The site on the ribonuclease VapC poses a problem of mixed chemistry: nonpolar side chains lie among acidic residues and exposed backbone groups. A binder has to cover the greasy surface without leaving the polar groups around it buried and unpaired.

Target sequence: MYLLDTNVISALRRPERLPPAVAQWAGAMNADEFFISAISILEIEQGILAKARVDAATGEILRQWFEVDVLIPFEDRIIPVDTEVALKCAALHVPDRQPERDGLIAATALVHAMTVVTRNVADFERTGVAILNPWHGIM

Starting binder, an 84-residue minibinder: MPETEEDRERAREFYEELDEYLDENPDSLEPKDLLLARWQYRLKYPNIDPRDFDEFMDRFLDKHKGGKGFREYRKIRRRLRRRR

The predicted pose of the binder on its target:
Amino acid sequence: MYLLDTNVISALRRPERLPPAVAQWAGAMNADEFFISAISILEIEQGILAKARVDAATGEILRQWFEVDVLIPFEDRIIPVDTEVALKCAALHVPDRQPERDGLIAATALVHAMTVVTRNVADFERTGVAILNPWHGIM
Amino acid sequence: MPETEEDRERAREFYEELDEYLDENPDSLEPKDLLLARWQYRLKYPNIDPRDFDEFMDRFLDKHKGGKGFREYRKIRRRLRRRR
Repeated sequence: MYLLDTNVISALRRPERLPPAVAQWAGAMNADEFFISAISILEIEQGILAKARVDAATGEILRQWFEVDVLIPFEDRIIPVDTEVALKCAALHVPDRQPERDGLIAATALVHAMTVVTRNVADFERTGVAILNPWHGIM
Repeated sequence: MPETEEDRERAREFYEELDEYLDENPDSLEPKDLLLARWQYRLKYPNIDPRDFDEFMDRFLDKHKGGKGFREYRKIRRRLRRRR
């Protein structure tokens, strides 16, 4: 089971633009193996709202993509931040604080025994979560 | 990259599997399930025009007198095509 970080979800919007190895990895997976954190929903929505303020047409395109390709198809695969995730996240911030959103994503993956799929391995290395980077080192 | 004959052959296999599944489950699918299948198709065949999947689903709807979920999926899909 895979938890897609925010930038990976965005990259999968245009699979024809992915490097061939990444596209091969993504196409070999069953779509029901992919999960999304509620934190990534927050981040994508924030990005769409910000884009719409400066470019309404692009904002609308992204809005339709978000509804049709993310919110509806993954309705049952968006993982909330519940008490168990919050407790796990708090433990990741002690003794050393982490960026808060990355900590919540990592905590979500730890609670649900998922692998975080990310381009930014460094963001998650200190959390003990299983990490996969399809852009580098795919085996 | 342009679509290849290997891409088309793999897509035919995908359609055969999907057609069998939909024949067995014609009333159980919701728009979320059909949109997830469309999403997966685009990942598996990034070089094939996604309208191939849309045409397959339209033929399936005609073949089986599609249910409420297929009609709603079709409405949602039409919005996406207008805005891409």

All structures and outcomes here were computed, not measured in an assay. The binder initially laid helix 2 across the target's Leu12, Ala31, Ile72, Pro73 and Phe74, while helix 4 ran alongside the target's Glu60 to Ile72. Mutations always refer to the binder, and each variant was compared with its parent, the best design up to then.

## Variant 1: positions 43 and 46

The pair p.Leu43Phe and p.Pro46Lys gave a large predicted loss. In the parent, Leu43 of helix 2 rested on the target's Leu12, Pro15 and Ala26, and the loop residue Pro46 also met Pro15. The variant could not be placed reliably, so no new contacts could explain the loss.

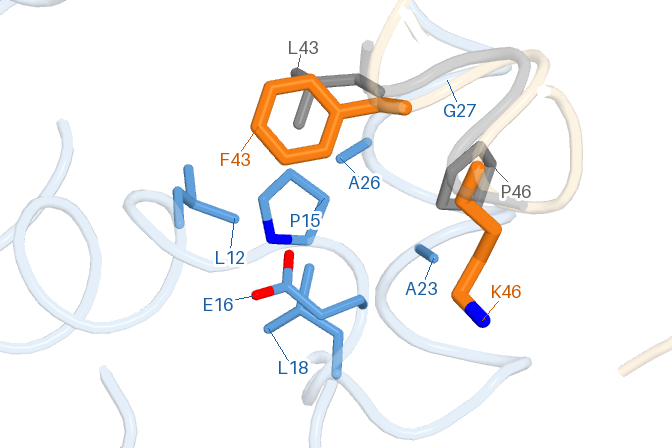
Binder mutations p.Leu43Phe and p.Pro46Lys near the target's Leu12, Pro15 and Ala26, with old side chains gray, new ones orange and target residues blue. Only one of the repeated predictions is pictured each time, with dashes for its possible hydrogen bonds; the discussion ignores those that don't recur across predictions.

## Variant 2: positions 31 and 76

With p.Pro31Leu and p.Ile76Val, the modelled interface improved. Pro31 in helix 2 had no lasting partner, whereas leucine reached the target's Ile72. In helix 4, the shorter Val76 traded Ile72 for the target's Val68. Together they probably covered this nonpolar patch better, and both were carried forward.

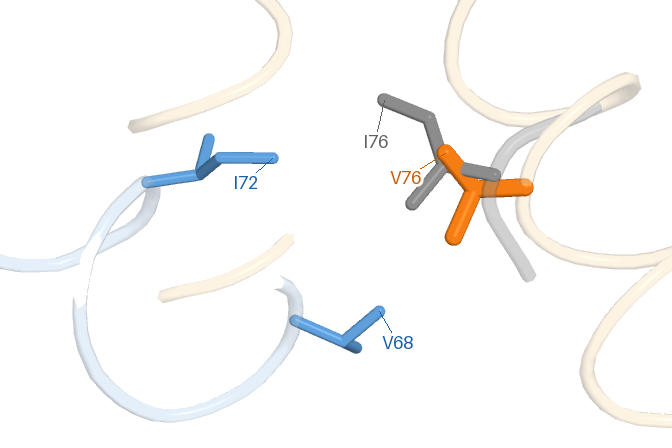
Binder p.Ile76Val beside the target's Val68 and Ile72.

## Variant 3: positions 32 and 83

Combining p.Lys32Arg and p.Arg83Pro was expected to hurt. Arg32 kept lysine's packing on the target's Ile72 and Glu75, but its salt bridge moved from Asp76 to Glu75. Pro83 gave up the bridge to the target's Glu60 and, lacking a backbone NH, may also have disturbed helix 4.

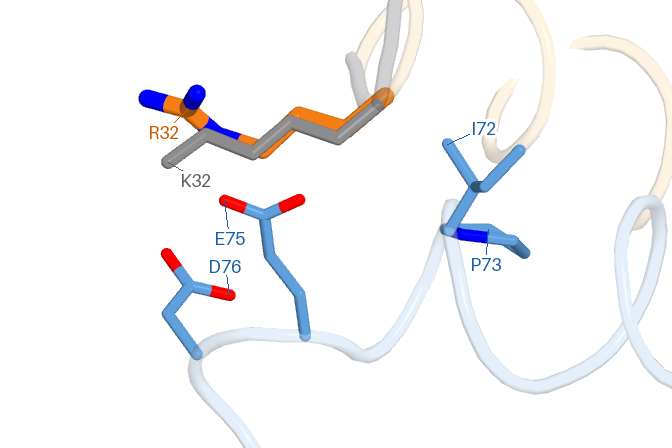
Binder p.Lys32Arg with the target's Ile72, Glu75 and Asp76.

## Variant 4: positions 35, 76 and 80

The modelled interface deteriorated sharply with p.Leu35Phe, p.Val76Ser and p.Leu80Ala. Phe35 retained leucine's target partners, Val68, Ile72 and Pro73. Ser76, however, only grazed Val68, and Ala80 lost it altogether. Stripping nonpolar cover from that valine plausibly outweighed a new salt bridge from the binder's Arg38 to the target's Asp69.

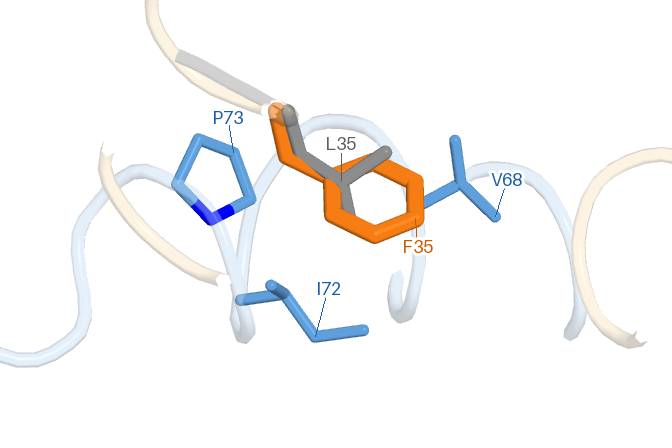
Binder p.Leu35Phe against the target's Val68, Ile72 and Pro73.

## Variant 5: positions 35 and 40

A large predicted loss followed p.Leu35Ile and p.Gln40Arg. Ile35 touched the same residues as leucine. Gln40 had packed on the target's Ala31 and hydrogen-bonded to its backbone; the longer arginine bonded instead to the backbone of Gly27 and Met29. The binder's Leu36 and Trp39 also shed packing, suggesting that helix 2 sat less snugly.

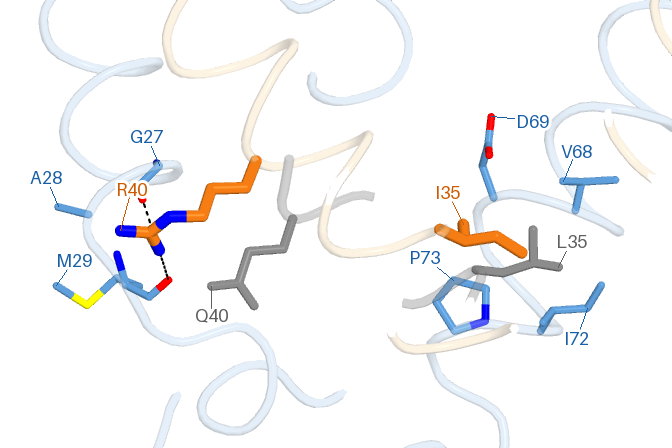
Binder p.Leu35Ile and p.Gln40Arg with the target's Gly27, Met29, Val68 and Ile72.

## Variant 6: positions 40 and 42

Pairing p.Gln40Arg with p.Arg42Met made the modelled interface deteriorate. Arg40 again left the target's Ala31, this time for a salt bridge with Asp32. Met42 stayed on the target's Pro15 but could replace neither arginine's hydrogen bond to the Arg13 backbone nor its bridge to Asp69. The new ion pair apparently did not compensate.

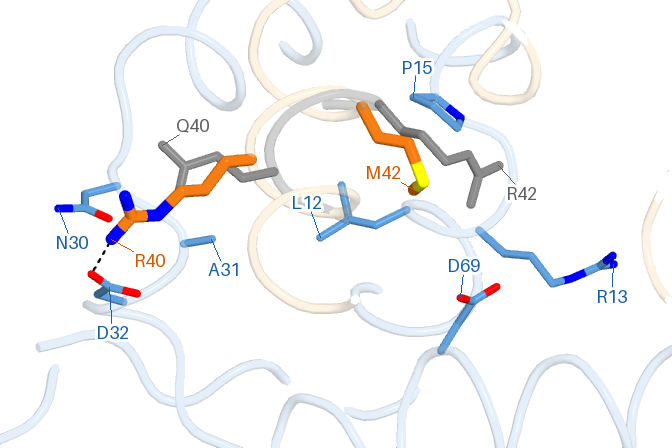
Binder p.Arg42Met and p.Gln40Arg among the target's Arg13, Pro15, Ala31, Asp32 and Asp69.

## Variant 7: positions 35 and 79

Together, p.Leu35Phe and p.Arg79Met produced a predicted loss. The ring at 35 found no additional partners, and the binder's Lys32 slipped off the target's Ile72. In helix 4, neutral Met79 forfeited the salt bridge to the target's Glu67. Crowding, the missing charge or both could have been responsible.

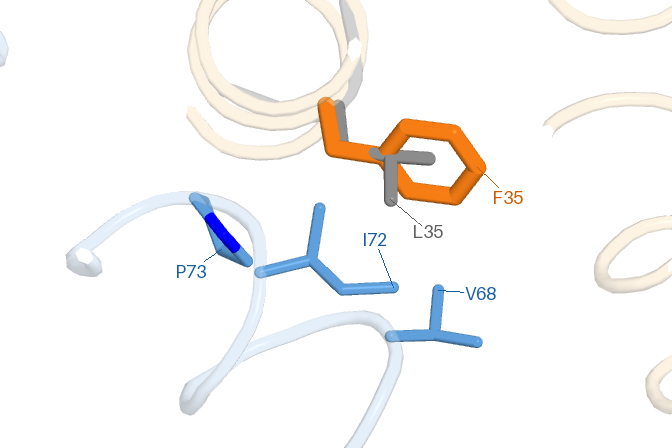
Binder p.Leu35Phe near the target's Val68, Ile72 and Pro73.

## Variant 8: positions 35 and 79

The combination of p.Leu35Phe and p.Arg79Val was also expected to hurt. Valine, like methionine, could not pair with the target's Glu67, and the binder's Val76 lost the target's Val68. Because Phe35 accompanied both replacements, the comparison could not isolate the cost of removing Arg79.

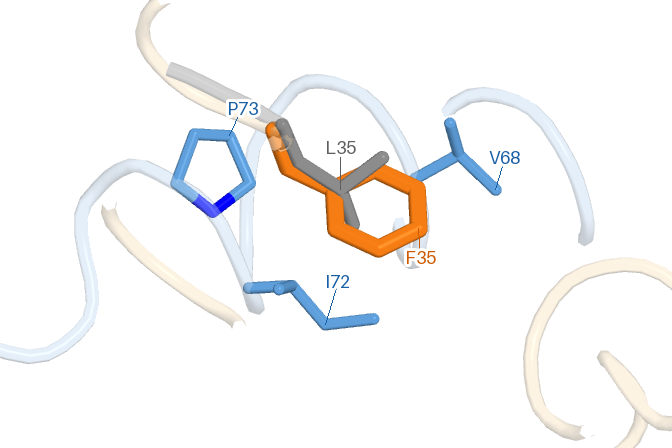
Binder p.Leu35Phe alongside the target's Val68, Ile72 and Pro73.

## Variant 9: positions 32, 36 and 42

Introducing p.Lys32Arg, p.Leu36Trp and p.Arg42Tyr brought a large predicted loss. No dependable binding geometry emerged, leaving the cause uncertain. Tryptophan may have been too big where Leu36 had fitted against the target's Ala31, Pro73 and Phe74, and tyrosine lacked the charge Arg42 had offered the target's Asp69.

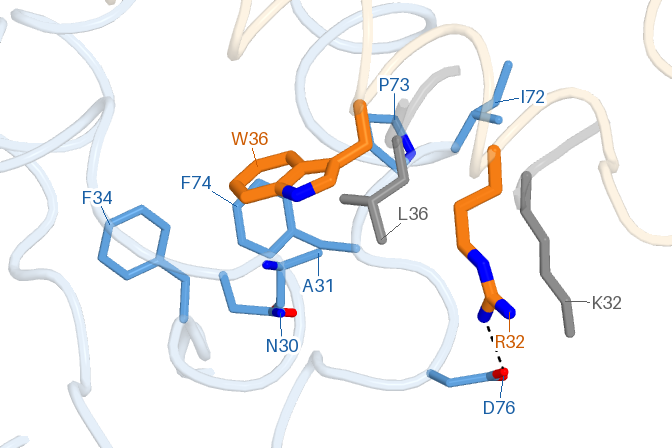
Binder p.Leu36Trp and p.Lys32Arg near the target's Ala31, Pro73, Phe74 and Asp76.

## Variant 10: positions 43 and 76

With p.Leu43Phe and p.Val76Thr, the modelled interface deteriorated markedly. Phe43 kept leucine's partners and added the target's Leu18, but the binder's Trp39 lost the target's Leu12. Thr76 still met the target's Val68, now bringing a hydroxyl to a nonpolar surface. A crowding ring or an unpaired hydroxyl might explain this, though the contacts changed little.

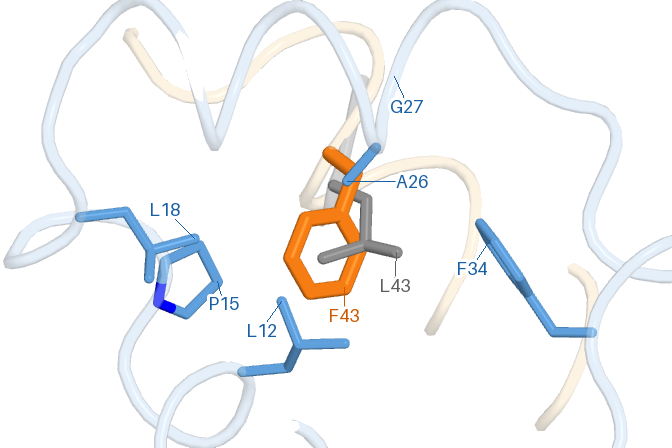
Binder p.Leu43Phe with the target's Leu12, Pro15, Leu18 and Ala26.

## Variant 11: positions 31, 32 and 46

The set p.Leu31Ile, p.Lys32Phe and p.Pro46Leu was expected to hurt badly. Its position on the target was too uncertain to assign contacts. Phenylalanine could not reproduce the salt bridge from Lys32 to the target's Asp76, but the changes facing the target's Ile72 and Pro15 may have mattered too.

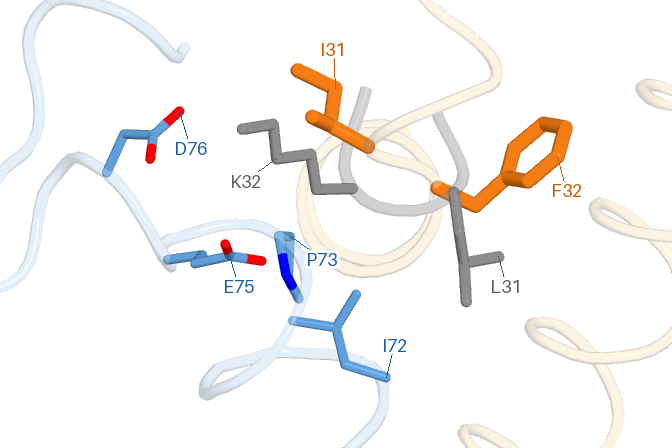
Binder p.Lys32Phe and p.Leu31Ile, laid onto the parent's pose, near the target's Ile72, Glu75 and Asp76.

## Variant 12: positions 32 and 40

A predicted loss came with p.Lys32Glu and p.Gln40Met. Glu32 still packed on the target's Ile72, but lost the Asp76 bridge and brought a negative charge close to Glu75. Met40 packed on the target's Ala31 and Phe34 without glutamine's backbone hydrogen bond. Both changes plausibly spoiled the polar fit.

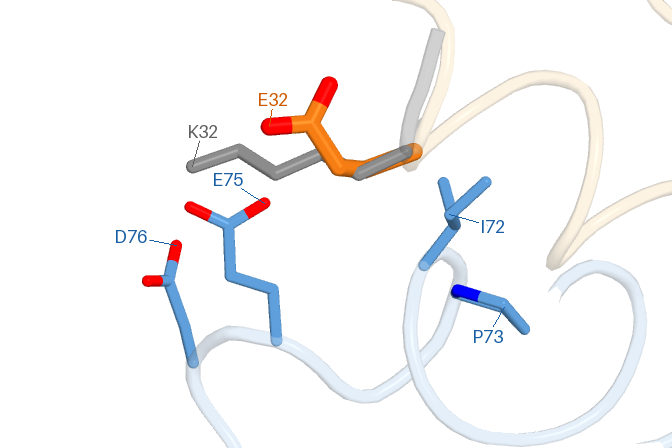
Binder p.Lys32Glu near the target's Ile72, Glu75 and Asp76.

## Variant 13: positions 39 and 40

The pair p.Trp39Leu and p.Gln40Asn yielded a predicted gain. Trp39 had spanned the target's Leu12, Ala31, Phe34, Asp69 and Phe74; leucine kept only Phe74. Asn40 preserved the Ala31 contacts and added a hydrogen bond to the target's Asn30, while the binder's Arg38 bridged to Asp69. Smaller side chains may have let helix 2 seat more comfortably despite the lost packing. Both were retained.

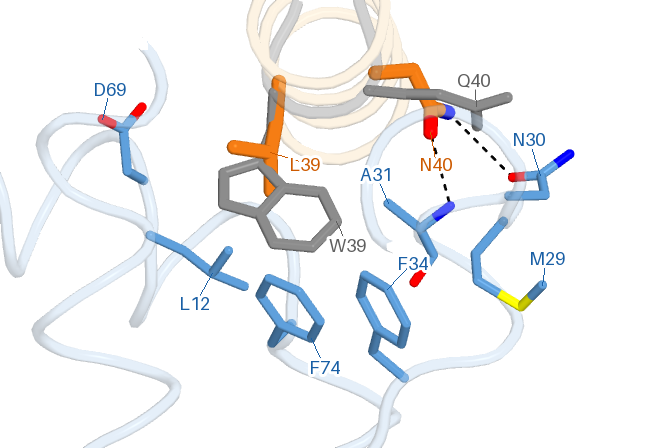
Binder p.Trp39Leu and p.Gln40Asn with the target's Leu12, Asn30, Ala31, Phe34 and Phe74.

## Variant 14: positions 26, 30 and 35

With p.Pro26Ala, p.Glu30Lys and p.Leu35Gly, the modelled interface improved. Binder positions 26, in helix 1, and 30, in a loop, had no persistent target contacts before or after. Gly35 left the target's Val68 and only brushed Ile72 and Pro73, but the binder's Arg38 and Leu39 picked up Val68 and Pro73, respectively. Removing bulk may have allowed a closer approach, and Lys30 may have suited the acidic surroundings. All three passed into the new parent.

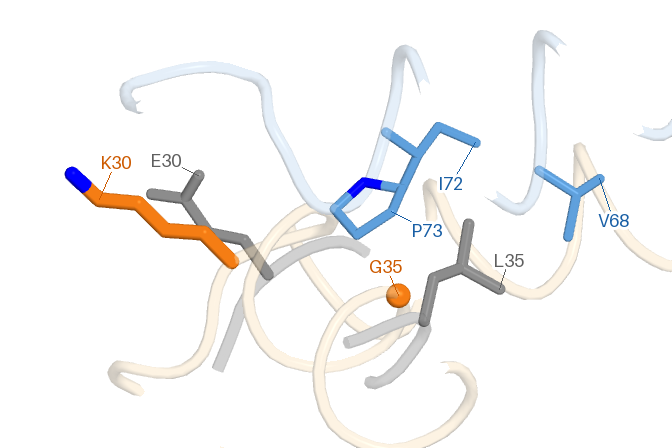
Binder p.Leu35Gly and p.Glu30Lys, shown with the target's Val68, Ile72 and Pro73.

## Variant 15: positions 13 and 36

Adding p.Glu13Lys and p.Leu36Ala left the modelled interface essentially unchanged. Position 13, in helix 1, remained clear of the target. Ala36 lost the target's Asp32 and only skimmed Ala31 and Pro73, suggesting that leucine's full reach was dispensable here, unless Lys13 offset its loss. The parent stayed.

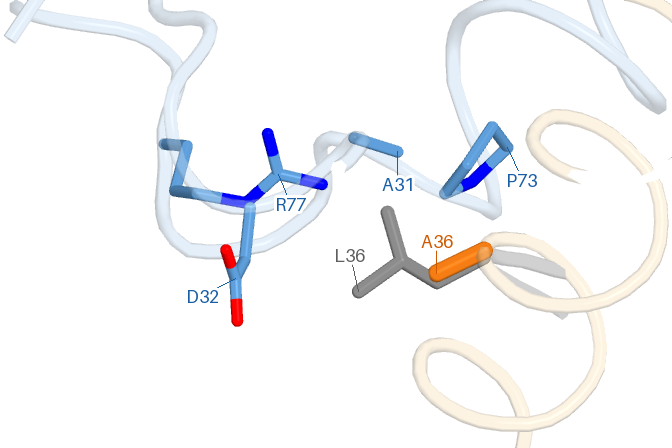
Binder p.Leu36Ala near the target's Ala31, Asp32 and Pro73.

## Variant 16: positions 46 and 79

The mutations p.Pro46Lys and p.Arg79Ser caused a large predicted loss. Lys46 kept the target's Pro15 and reached Ala23, while Ser79 abandoned the salt bridge to the target's Glu67. Losing that charge pair, or proline's restraint on the loop, probably outweighed the extra packing.

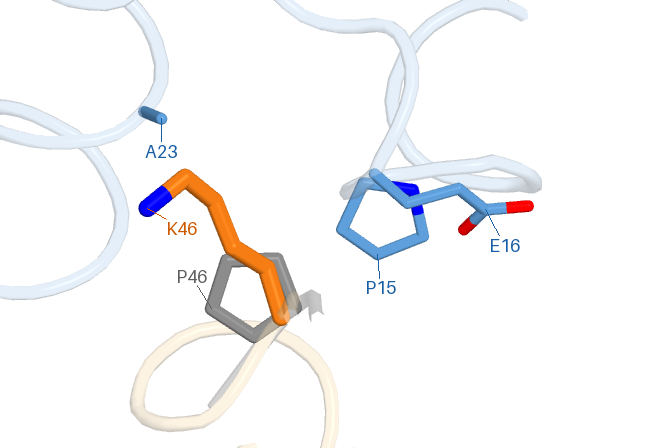
Binder p.Pro46Lys with the target's Pro15, Glu16 and Ala23.

## What the target wants

The best design was variant 14, a large predicted gain over the start with a confidently modelled interface. It carried p.Pro26Ala, p.Glu30Lys, p.Pro31Leu, p.Leu35Gly, p.Trp39Leu, p.Gln40Asn and p.Ile76Val.

Final sequence: MPETEEDRERAREFYEELDEYLDENADSLKLKDLGLARLNYRLKYPNIDPRDFDEFMDRFLDKHKGGKGFREYRKVRRRLRRRR

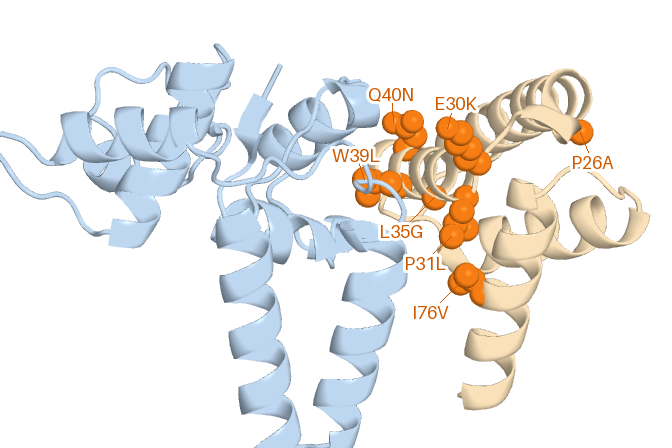
The final complex, with the target pale blue, the binder pale orange and side chains differing from the start as orange spheres.

The predictions favored moderately sized aliphatic side chains over the nonpolar surface: binder Leu31, Val76 and Leu80 on the target's Ile72 and Val68, Leu39 on its Pro73 and Phe74, and Leu43 on its Leu12 and Ala26. They also favored minimal bulk at binder position 35, a short amide at 40 for the target's Ala31 backbone, and proline at 46. Position 36 appeared to tolerate alanine.

Around that core, the preferred design matched target acids with positive charges: binder Lys32 with Asp76, Arg38 and Arg42 with Asp69, Arg79 with Glu67, and Arg83 with Glu60.

The predictions disfavored variants that removed these charges, introduced aromatic rings at 35, 36 or 43, put arginine at 40, or placed a hydroxyl at 76. Since every variant combined mutations, these preferences were inferences about groups of changes, and none was established for a single residue.